Reshaping a nanobody against the fimbrial chaperone StdC

The target is the fimbrial chaperone protein StdC from Enterobacteriaceae: MTSRKRKLTAERNAGHLTLRNPTPYYITVAWLGADRSHRLSGFREGVMVPPLGNLPLKAVLPAETRTLWVGYIDDYGGLQMNRYTCDALNCAFKDAGATS

The starting binder is a nanobody of 124 residues: QVQLQQSGGGLVQAGGSLRLSCAASGRTYGILAVGWFRQAPGKEREFVGGIGLVFNSKTYADSVRGRFTISRDDAKATVYLQMNSLKPEDTAVYYCATSYRYKDIGGEERYSIWGQGTQVTVSS

The predicted pose of the binder on its target:
């Protein structure tokens, strides 16, 4: 088993996000925001992204935004905030931003 | 750090209603559950009800089920406990508490930050 785990990716289409899960496990997302203080418009409750699947969301990331924070529920039940870098079409994991 | 400010308690006649508020301030991100507990004089603190913030799931103690309702207002970072059909047995200091873990909402040990407490007194 590698020491790094694969992360969700996100596609942008007219500002709306679709999450893609490349792992064989459900991933629970409890936070989506352009920063660590405010959730995106349209993201009201947590979502579970199915294994090897995609999940279209109502959540909107403004077109100019280059950063997306994605909060995972980790194996211990806590919120792990991950920073993502975005271009016009995609957001991809950059780093864990903060430990735990 | 997060701080919890409680309000809404007081004296009410049996059969009446009260709404308790639990307002969070400071660094609120990462809070995944809010629980309500109460403690009557000379008794152990007991779970009243709780809300999981990820899926908006709610759980109530049997003694209050059907009479108490938990709701939330995310814009105000506030959770409410609506208490209807109050009985003298509901007299207690009520506490709200927050957890950074999305497990076992009824387990007191999961809550790390507690409000100051609000007295509720129900007269017959």
């Amino acid at each position: 088993m590698t020491s790094r785990k694969r992360k969700l990716t996100a596609e942008r289409n007219a500002g709306h996000l679709t999450l893609r899960n490349p792992t064989p496990y459900y991933i629970t997302v409890a936070w989506l925001g352009a920063d660590r203080s405010h959730r995106l418009s349209g993201f009201r409750e947590g979502v579970m992204v199915p294994p090897l699947g995609n999940l279209p969301l109502k959540a909107v990331l403004p077109a100019e935004t280059r950063t997306l924070w994605v909060g995972y529920i980790d194996d211990y039940g806590g919120l792990q905030m991950n920073r993502y870098t975005c271009d016009a079409l995609n957001c991809a994991f950059k780093d864990a931003g903060a430990t735990s | 750090q997060v701080q919890l400010q409680q309000s809404g308690g007081g004296l009410v006649q049996a059969g009446g209603s009260l709404r308790l508020s639990c307002a969070a301030s400071g660094r609120t991100y990462g809070i995944l559950a809010v629980g309500w507990f109460r403690q009557a004089p000379g008794k152990e603190r007991e779970f009243v009800g709780g809300i999981g913030l990820v899926f908006n799931s709610k759980t109530y103690a049997d003694s209050v089920r059907g009479r108490f309702t938990i709701s939330r207002d995310d814009a105000k970072a506030t959770v409410y406990l609506q208490m209807n059909s109050l009985k003298p047995e509901d007299t207690a200091v009520y506490y709200c508490a927050t957890s950074y873990r999305y497990k076992d909402i009824g387990g007191e040990e999961r809550y790390s930050i507690w409000g100051q407490g609000t007295q509720v007194t129900v007269s017959s």

Both chains are numbered sequentially, with no antibody numbering scheme. The site on the target combines strand residues (T28, A30, W31, G46, I73, G77, G78, L79, M81) with loop residues (R36, S37, R39, E45, D75, Y76, T99). Every structure and outcome here is a computed prediction, and nothing has been measured in an assay. Each trial is built on the best design so far, initially the starting nanobody, for which no reliable binding pose is found.

Does R27->W/F55->T/Y102->N compromise predicted binding? Yes, it does. The binder trades a charge for a large ring in CDR1, and aromatic rings for small polar groups in CDR2 and CDR3. Neither version settles into a dependable pose, so contacts cannot explain the decline. The starting design stays.

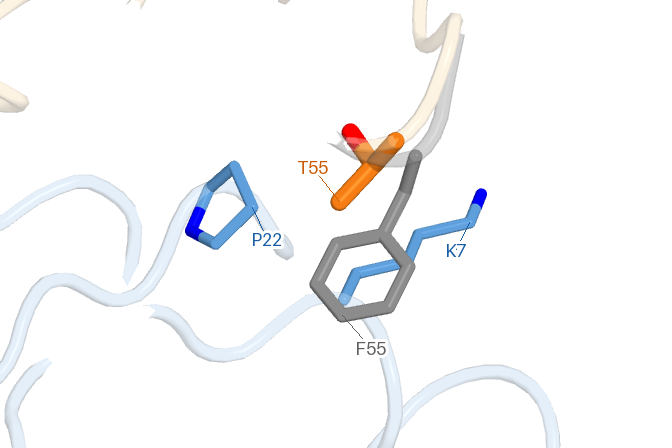
F55->T near target K7 and P22, with the old binder laid onto the new pose; in close-ups the old side chain is gray, the new one orange and the target's residues blue. Only one of the repeated predictions is pictured each time, with dashes for its possible hydrogen bonds; the text follows the consensus of the predictions, so the two can differ.

What is the expected outcome of Y29->N/L32->I/Y102->F? Probably diminished binding. CDR1 exchanges a ring for an amide and a leucine for its isomer, while CDR3 loses a hydroxyl. With the pose still uncertain, we cannot say which matters, and none is kept.

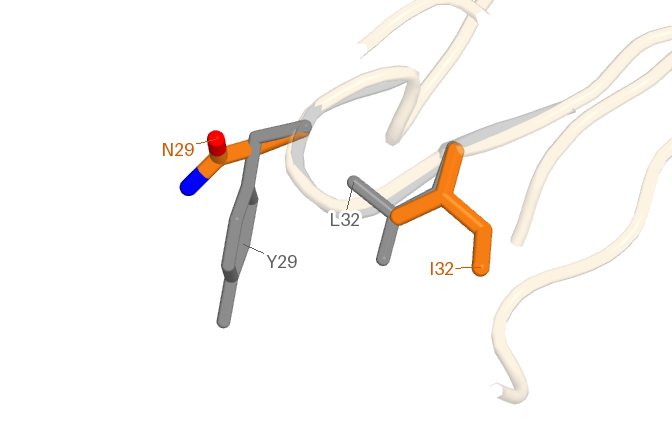
Y29->N/L32->I, with the old binder laid onto the new pose and no target residue close enough to draw.

True or false: Y29->S changes predicted binding very little. True. Shrinking this CDR1 tyrosine to serine does not by itself give the nanobody a well-defined place on the target, and the starting design remains the best so far.

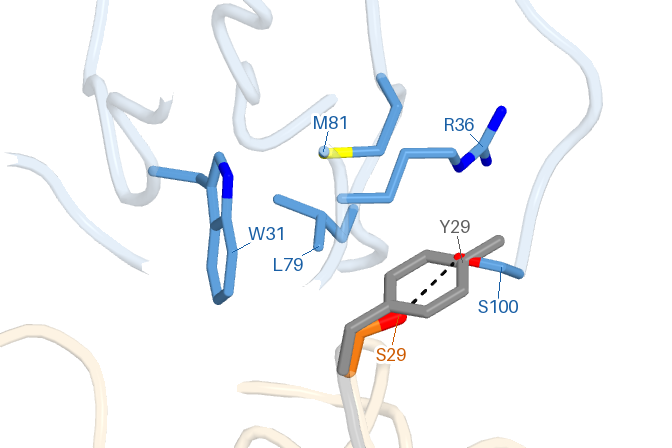
Y29->S with target W31, R36, L79, M81 and S100.

Gain, loss or no change from L32->D/R101->P/Y102->I? A predicted loss. CDR1 gets an acid in place of a hydrophobic residue, and CDR3 gets a proline, which restricts the backbone, beside an isoleucine. There are again no trustworthy contacts to interpret, and the mutations are dropped.

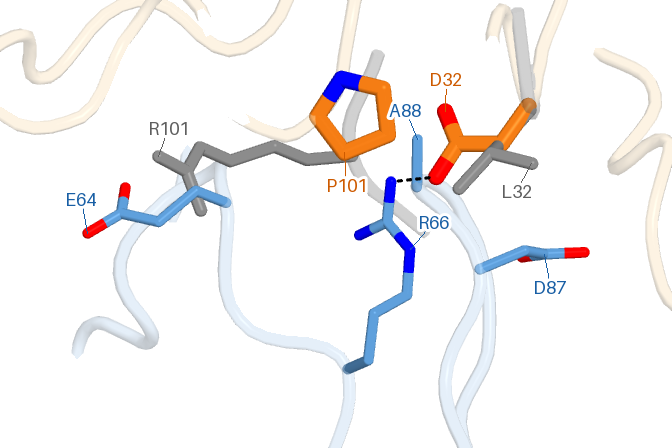
L32->D/R101->P with target E64, R66, D87 and A88, the old binder laid onto the new pose.

Does Y29->S/G30->E/Y102->A compromise predicted binding? No, it is an improvement, and a credible pose emerges. In CDR1, S29 rests against the target's W31 and hydrogen-bonds to the backbone of its R36. The binder's E30 forms a salt bridge with that same arginine and packs against target L79. In CDR3, A102 makes a backbone-to-backbone hydrogen bond with target G77.

Smaller side chains may let both loops come close enough to reach the target's backbone, while the glutamate supplies a complementary charge. Since serine alone made little difference, at least one of the other mutations is needed, but we cannot tell which. All three are carried forward.

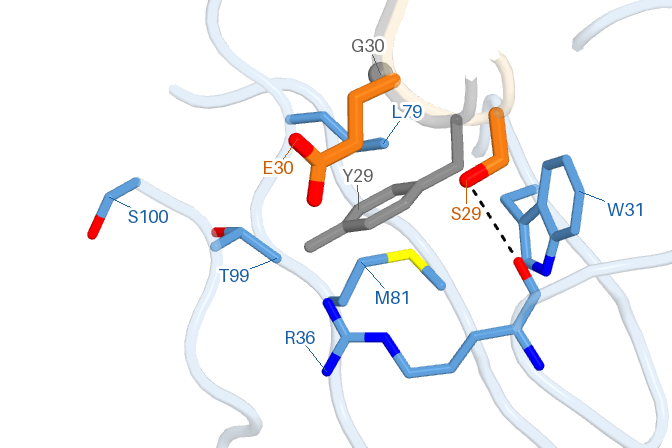
Y29->S/G30->E with target W31, R36, L79, M81, T99 and S100.

What should we expect from R101->Y? Probably unchanged binding. The CDR3 arginine hydrogen-bonds to the backbone of target Y76, whereas the tyrosine lies against target G78. Glycine leaves its backbone exposed for a ring to cover, and that packing apparently just offsets the lost bond. The arginine stays.

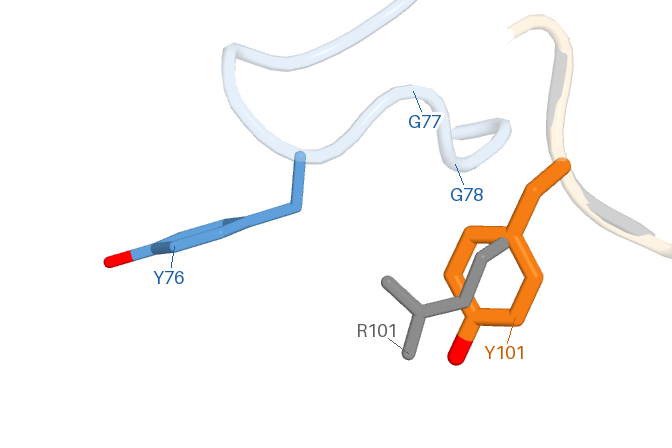
R101->Y with target Y76, G77 and G78.

True or false: L53->R/Y100->R/G107->R makes little difference to predicted binding. False; it improves. In CDR2, L53 has no lasting contact, but R53 forms a salt bridge with target E45, despite lying near the positive R39. In CDR3, Y100 only grazes target G77, G78 and L79, while R100 pairs its backbone with that of L79, though its charge sits near target R36. Binder position 107 has no stable contact as either residue.

The wider interface shifts too. The binder's V54 and F55 let go of target G46, while its G26 and T28 gain backbone hydrogen bonds to target S37 and R36, respectively, and its R27 packs against R36. The new bonds plausibly outweigh the repulsions, although no single mutation can take the credit. All three are kept.

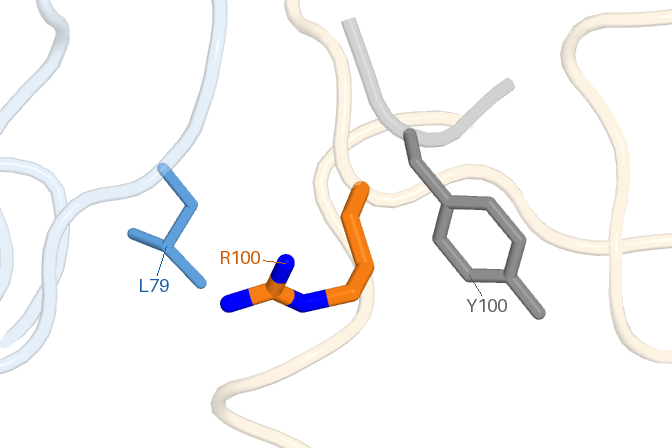
Y100->R with target L79.

Would you call S29->V a gain, a loss or no change? The prediction is a loss. The binder's serine touches target W31, R36 and M81, and holds R36 through two hydrogen bonds, one from its backbone and one from its side chain. Valine keeps only the W31 contact, and binder residues 26 to 28 lose their hold on target R36 and S37. A branched side chain without a hydroxyl seems to pry this stretch of CDR1 away, so serine is retained.

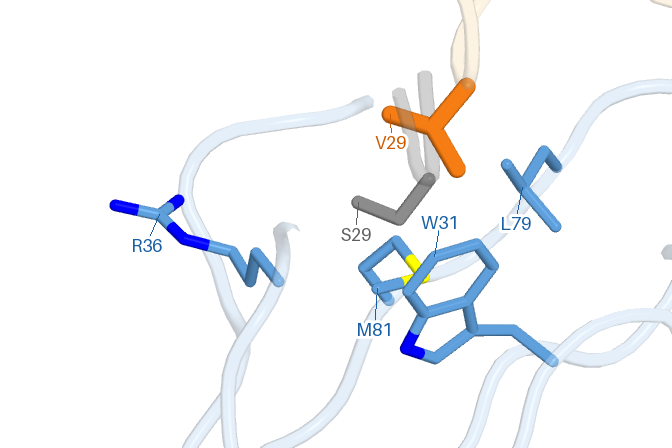
S29->V with target W31, R36, L79 and M81.

Does R27->F/L32->Q/R100->S compromise predicted binding? Yes, severely, and the pose is no longer reliable. Beforehand, the binder's R27 leans on target R36, while L32 packs against target L79 and R100 bonds to its backbone. Making L32 polar and shortening R100 could undermine both contacts with that leucine, but the three effects cannot be separated. The set is discarded.

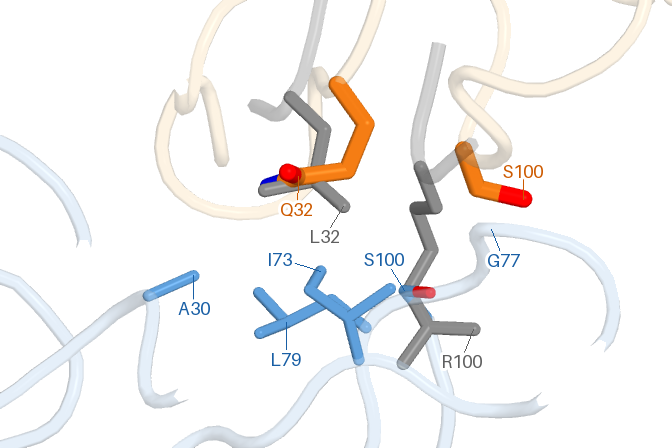
L32->Q/R100->S with target A30, I73, G77, L79 and S100.

What is the expected outcome of S29->T? Probably greatly diminished binding. Threonine preserves the hydroxyl and adds just a methyl group, yet serine's close fit against target W31, R36 and M81 gives way to no dependable pose at all. Together with valine, this suggests that the position has little tolerance for branching next to the backbone, even with a hydroxyl available. Serine stays.

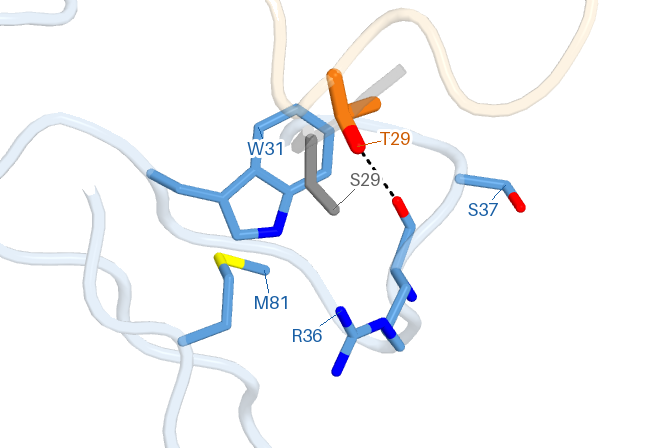
S29->T with target W31, R36, S37 and M81.

True or false: R101->Y, made on the present best design, changes predicted binding very little. False; binding is expected to improve. The exchange is the one we saw before, a hydrogen bond to the backbone of target Y76 for ring packing on target G78, so these contacts do not explain the different result. The binder now carries arginines at 53, 100 and 107, and perhaps the ring sits better beside R100, or one less positive charge helps. Y101 is carried forward.

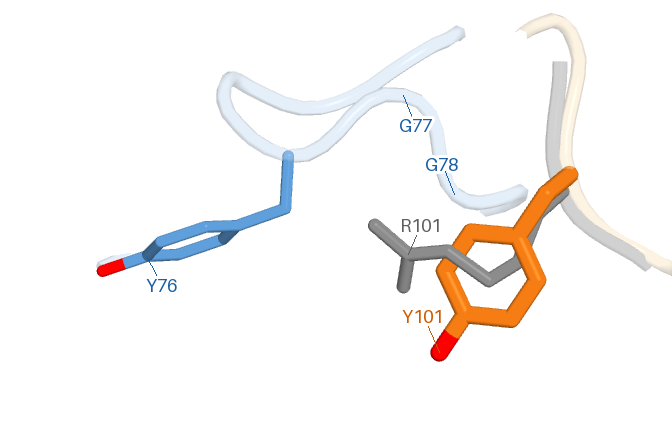
R101->Y with target Y76, G77 and G78.

Gain, loss or no change from G26->T? A large predicted loss. The CDR1 glycine's backbone hydrogen-bonds to target S37, whereas threonine makes no steady contact. The neighbouring R27 also comes away from target R36 and S100, and a new bond from the binder's R110 to the backbone of target Y76 does not compensate. Glycine may allow a backbone shape or a close approach that threonine cannot manage, and it is retained.

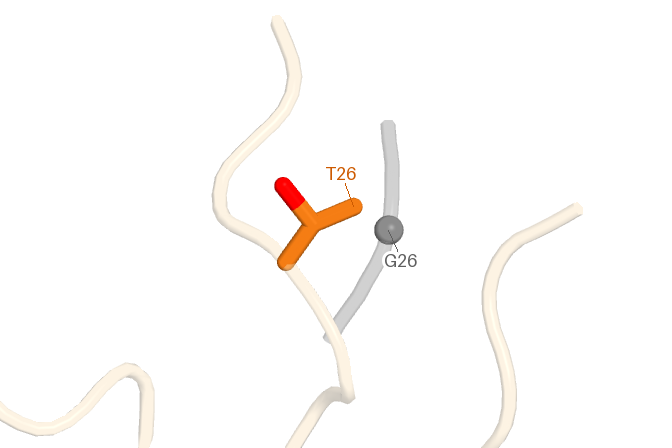
G26->T, with the old binder laid onto the new pose and no target residue close enough to draw.

Does S29->R/L32->V/F55->M compromise predicted binding? Yes, by a wide margin, leaving no convincing pose. A long, positive side chain replaces the serine that bonds to target R36, inviting both crowding and repulsion. Valine shortens the binder's reach toward target L79, while F55 had only brushed target T28. The CDR1 mutations are the likelier culprits, though neither is isolated, and nothing is kept.

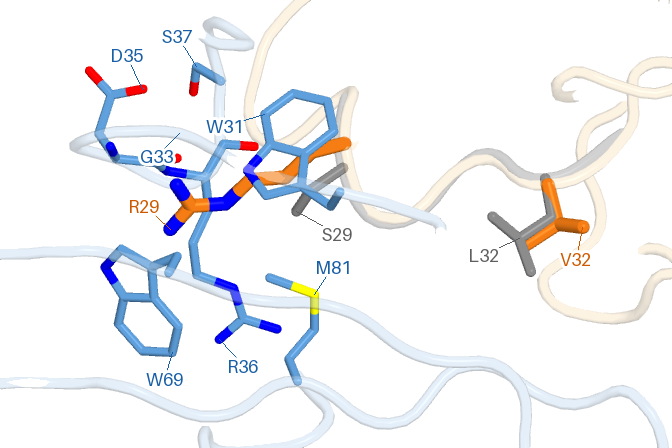
S29->R/L32->V with target W31, G33, D35, R36, S37, W69 and M81, the variant laid onto the earlier design's pose.

What should we expect from S29->G/R53->A/R100->Q? Probably much weaker binding, with the pose again uncertain. Each loop gives something up: CDR1 the hydroxyl that reaches the backbone of target R36, CDR2 its salt bridge with target E45, and CDR3 the arginine that hydrogen-bonds to the backbone of target L79. Any of these could contribute, and the best design so far stands.

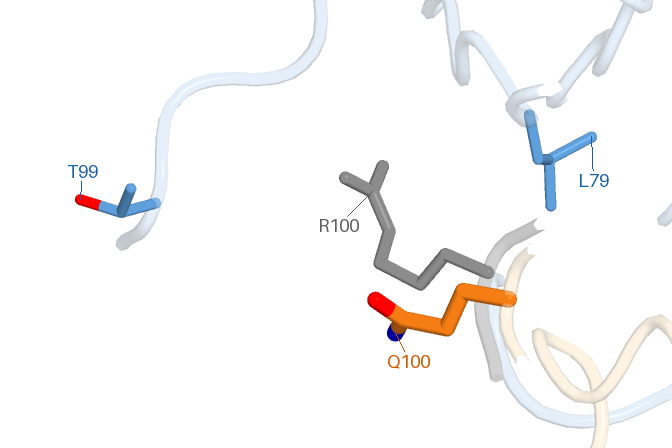
R100->Q with target L79 and T99.

True or false: R27->F on its own changes predicted binding very little. False; the computed binding improves. The binder's R27 packs against target R36 and hydrogen-bonds to the backbone of target S100, but brings two positive charges together. Phenylalanine keeps the packing without the repulsion, and aromatic rings generally suit arginine as partners. That seems worth losing both the hydrogen bond and the contact between binder S29 and target M81. F27 is kept, and its earlier showing alongside L32->Q/R100->S probably reflects those companions.

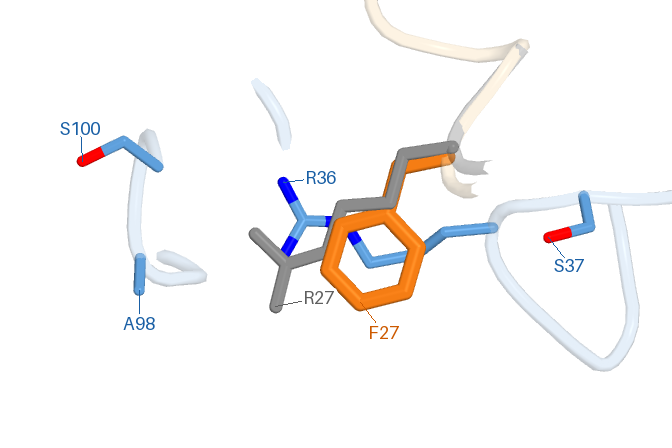
R27->F with target R36, S37, A98 and S100.

Is G26->I/R53->Y/V54->G a gain, a loss or no change? A large predicted loss, with no reliable pose remaining. Isoleucine adds bulk where the binder's G26 bonds to target S37. Tyrosine cannot make the salt bridge to target E45 that R53 forms while lying against target W31, and glycine removes the side chain with which V54 touches target A30. The result agrees with the earlier sensitivity of position 26, but the blame may be shared. All three are dropped.

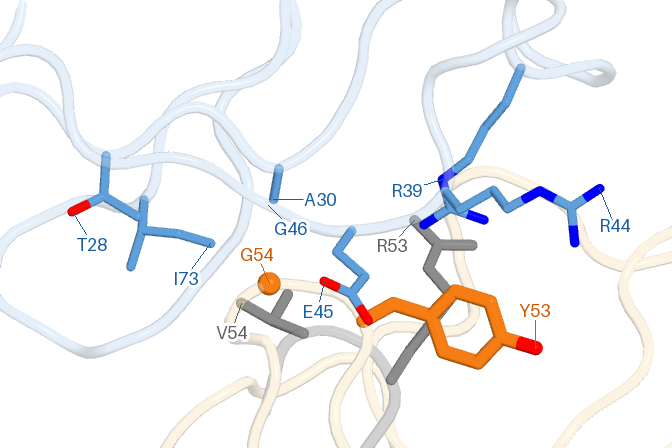
R53->Y/V54->G with target T28, A30, R39, R44, E45, G46 and I73.

Does S29->I compromise predicted binding? Yes, heavily. Isoleucine still packs against target W31 and R36 and also reaches M81, while the binder's V54 picks up a contact with target E45. However, both of serine's hydrogen bonds to R36 disappear, along with those from binder G26 and T28 to the same target loop. Extra hydrophobic contact apparently cannot replace this network, and serine stays.

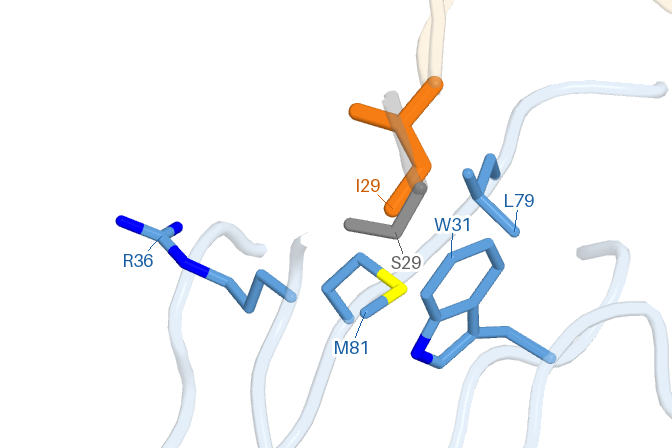
S29->I with target W31, R36, L79 and M81.

The best design overall carries R27->F/Y29->S/G30->E/L53->R/Y100->R/R101->Y/Y102->A/G107->R. It is predicted to bind far better than the start, with moderate confidence in its interface.

Its sequence is: QVQLQQSGGGLVQAGGSLRLSCAASGFTSEILAVGWFRQAPGKEREFVGGIGRVFNSKTYADSVRGRFTISRDDAKATVYLQMNSLKPEDTAVYYCATSRYAKDIGREERYSIWGQGTQVTVSS

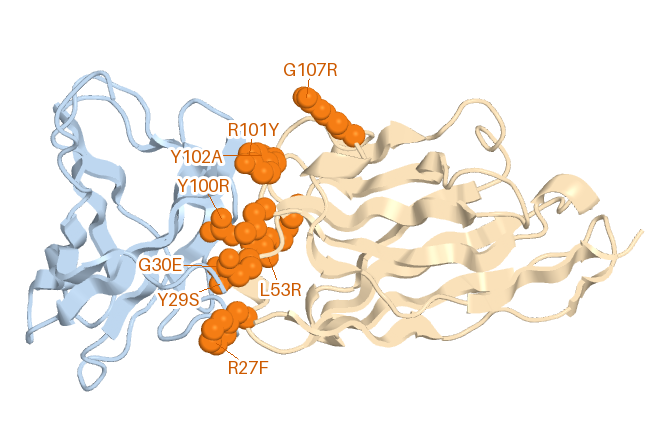
The whole final complex, with the target pale blue, the binder pale orange and the side chains that differ from the start as orange spheres.

What, then, does this target want from a binder? The predictions favor a CDR1 that follows the target's R36 and S37 closely, with hydrogen bonds from binder G26, T28 and S29. They favor an aromatic ring at 27 and an acid at 30 to engage R36, and a leucine at 32 against target L79. In CDR2, R53 pairs with target E45 and V54 covers target A30, while framework R72 and D74 form salt bridges with target E45 and R39, respectively. In CDR3, the models favor R100 along target L79, a ring at 101 over target G77 and G78, and a small A102 that bonds to G77 and touches target I73.

Support is firmest at binder positions 26, 27, 29 and 101, which were changed singly, though Y101 helps only in the later background. Preferences at 30, 32, 53, 54, 100 and 102 rest on combined mutations, and R107 has no evident role. The predictions argue against bulk at 26, branched side chains at 29, a positive charge at 27, and any extra packing that costs the hydrogen bonds to the target's backbone.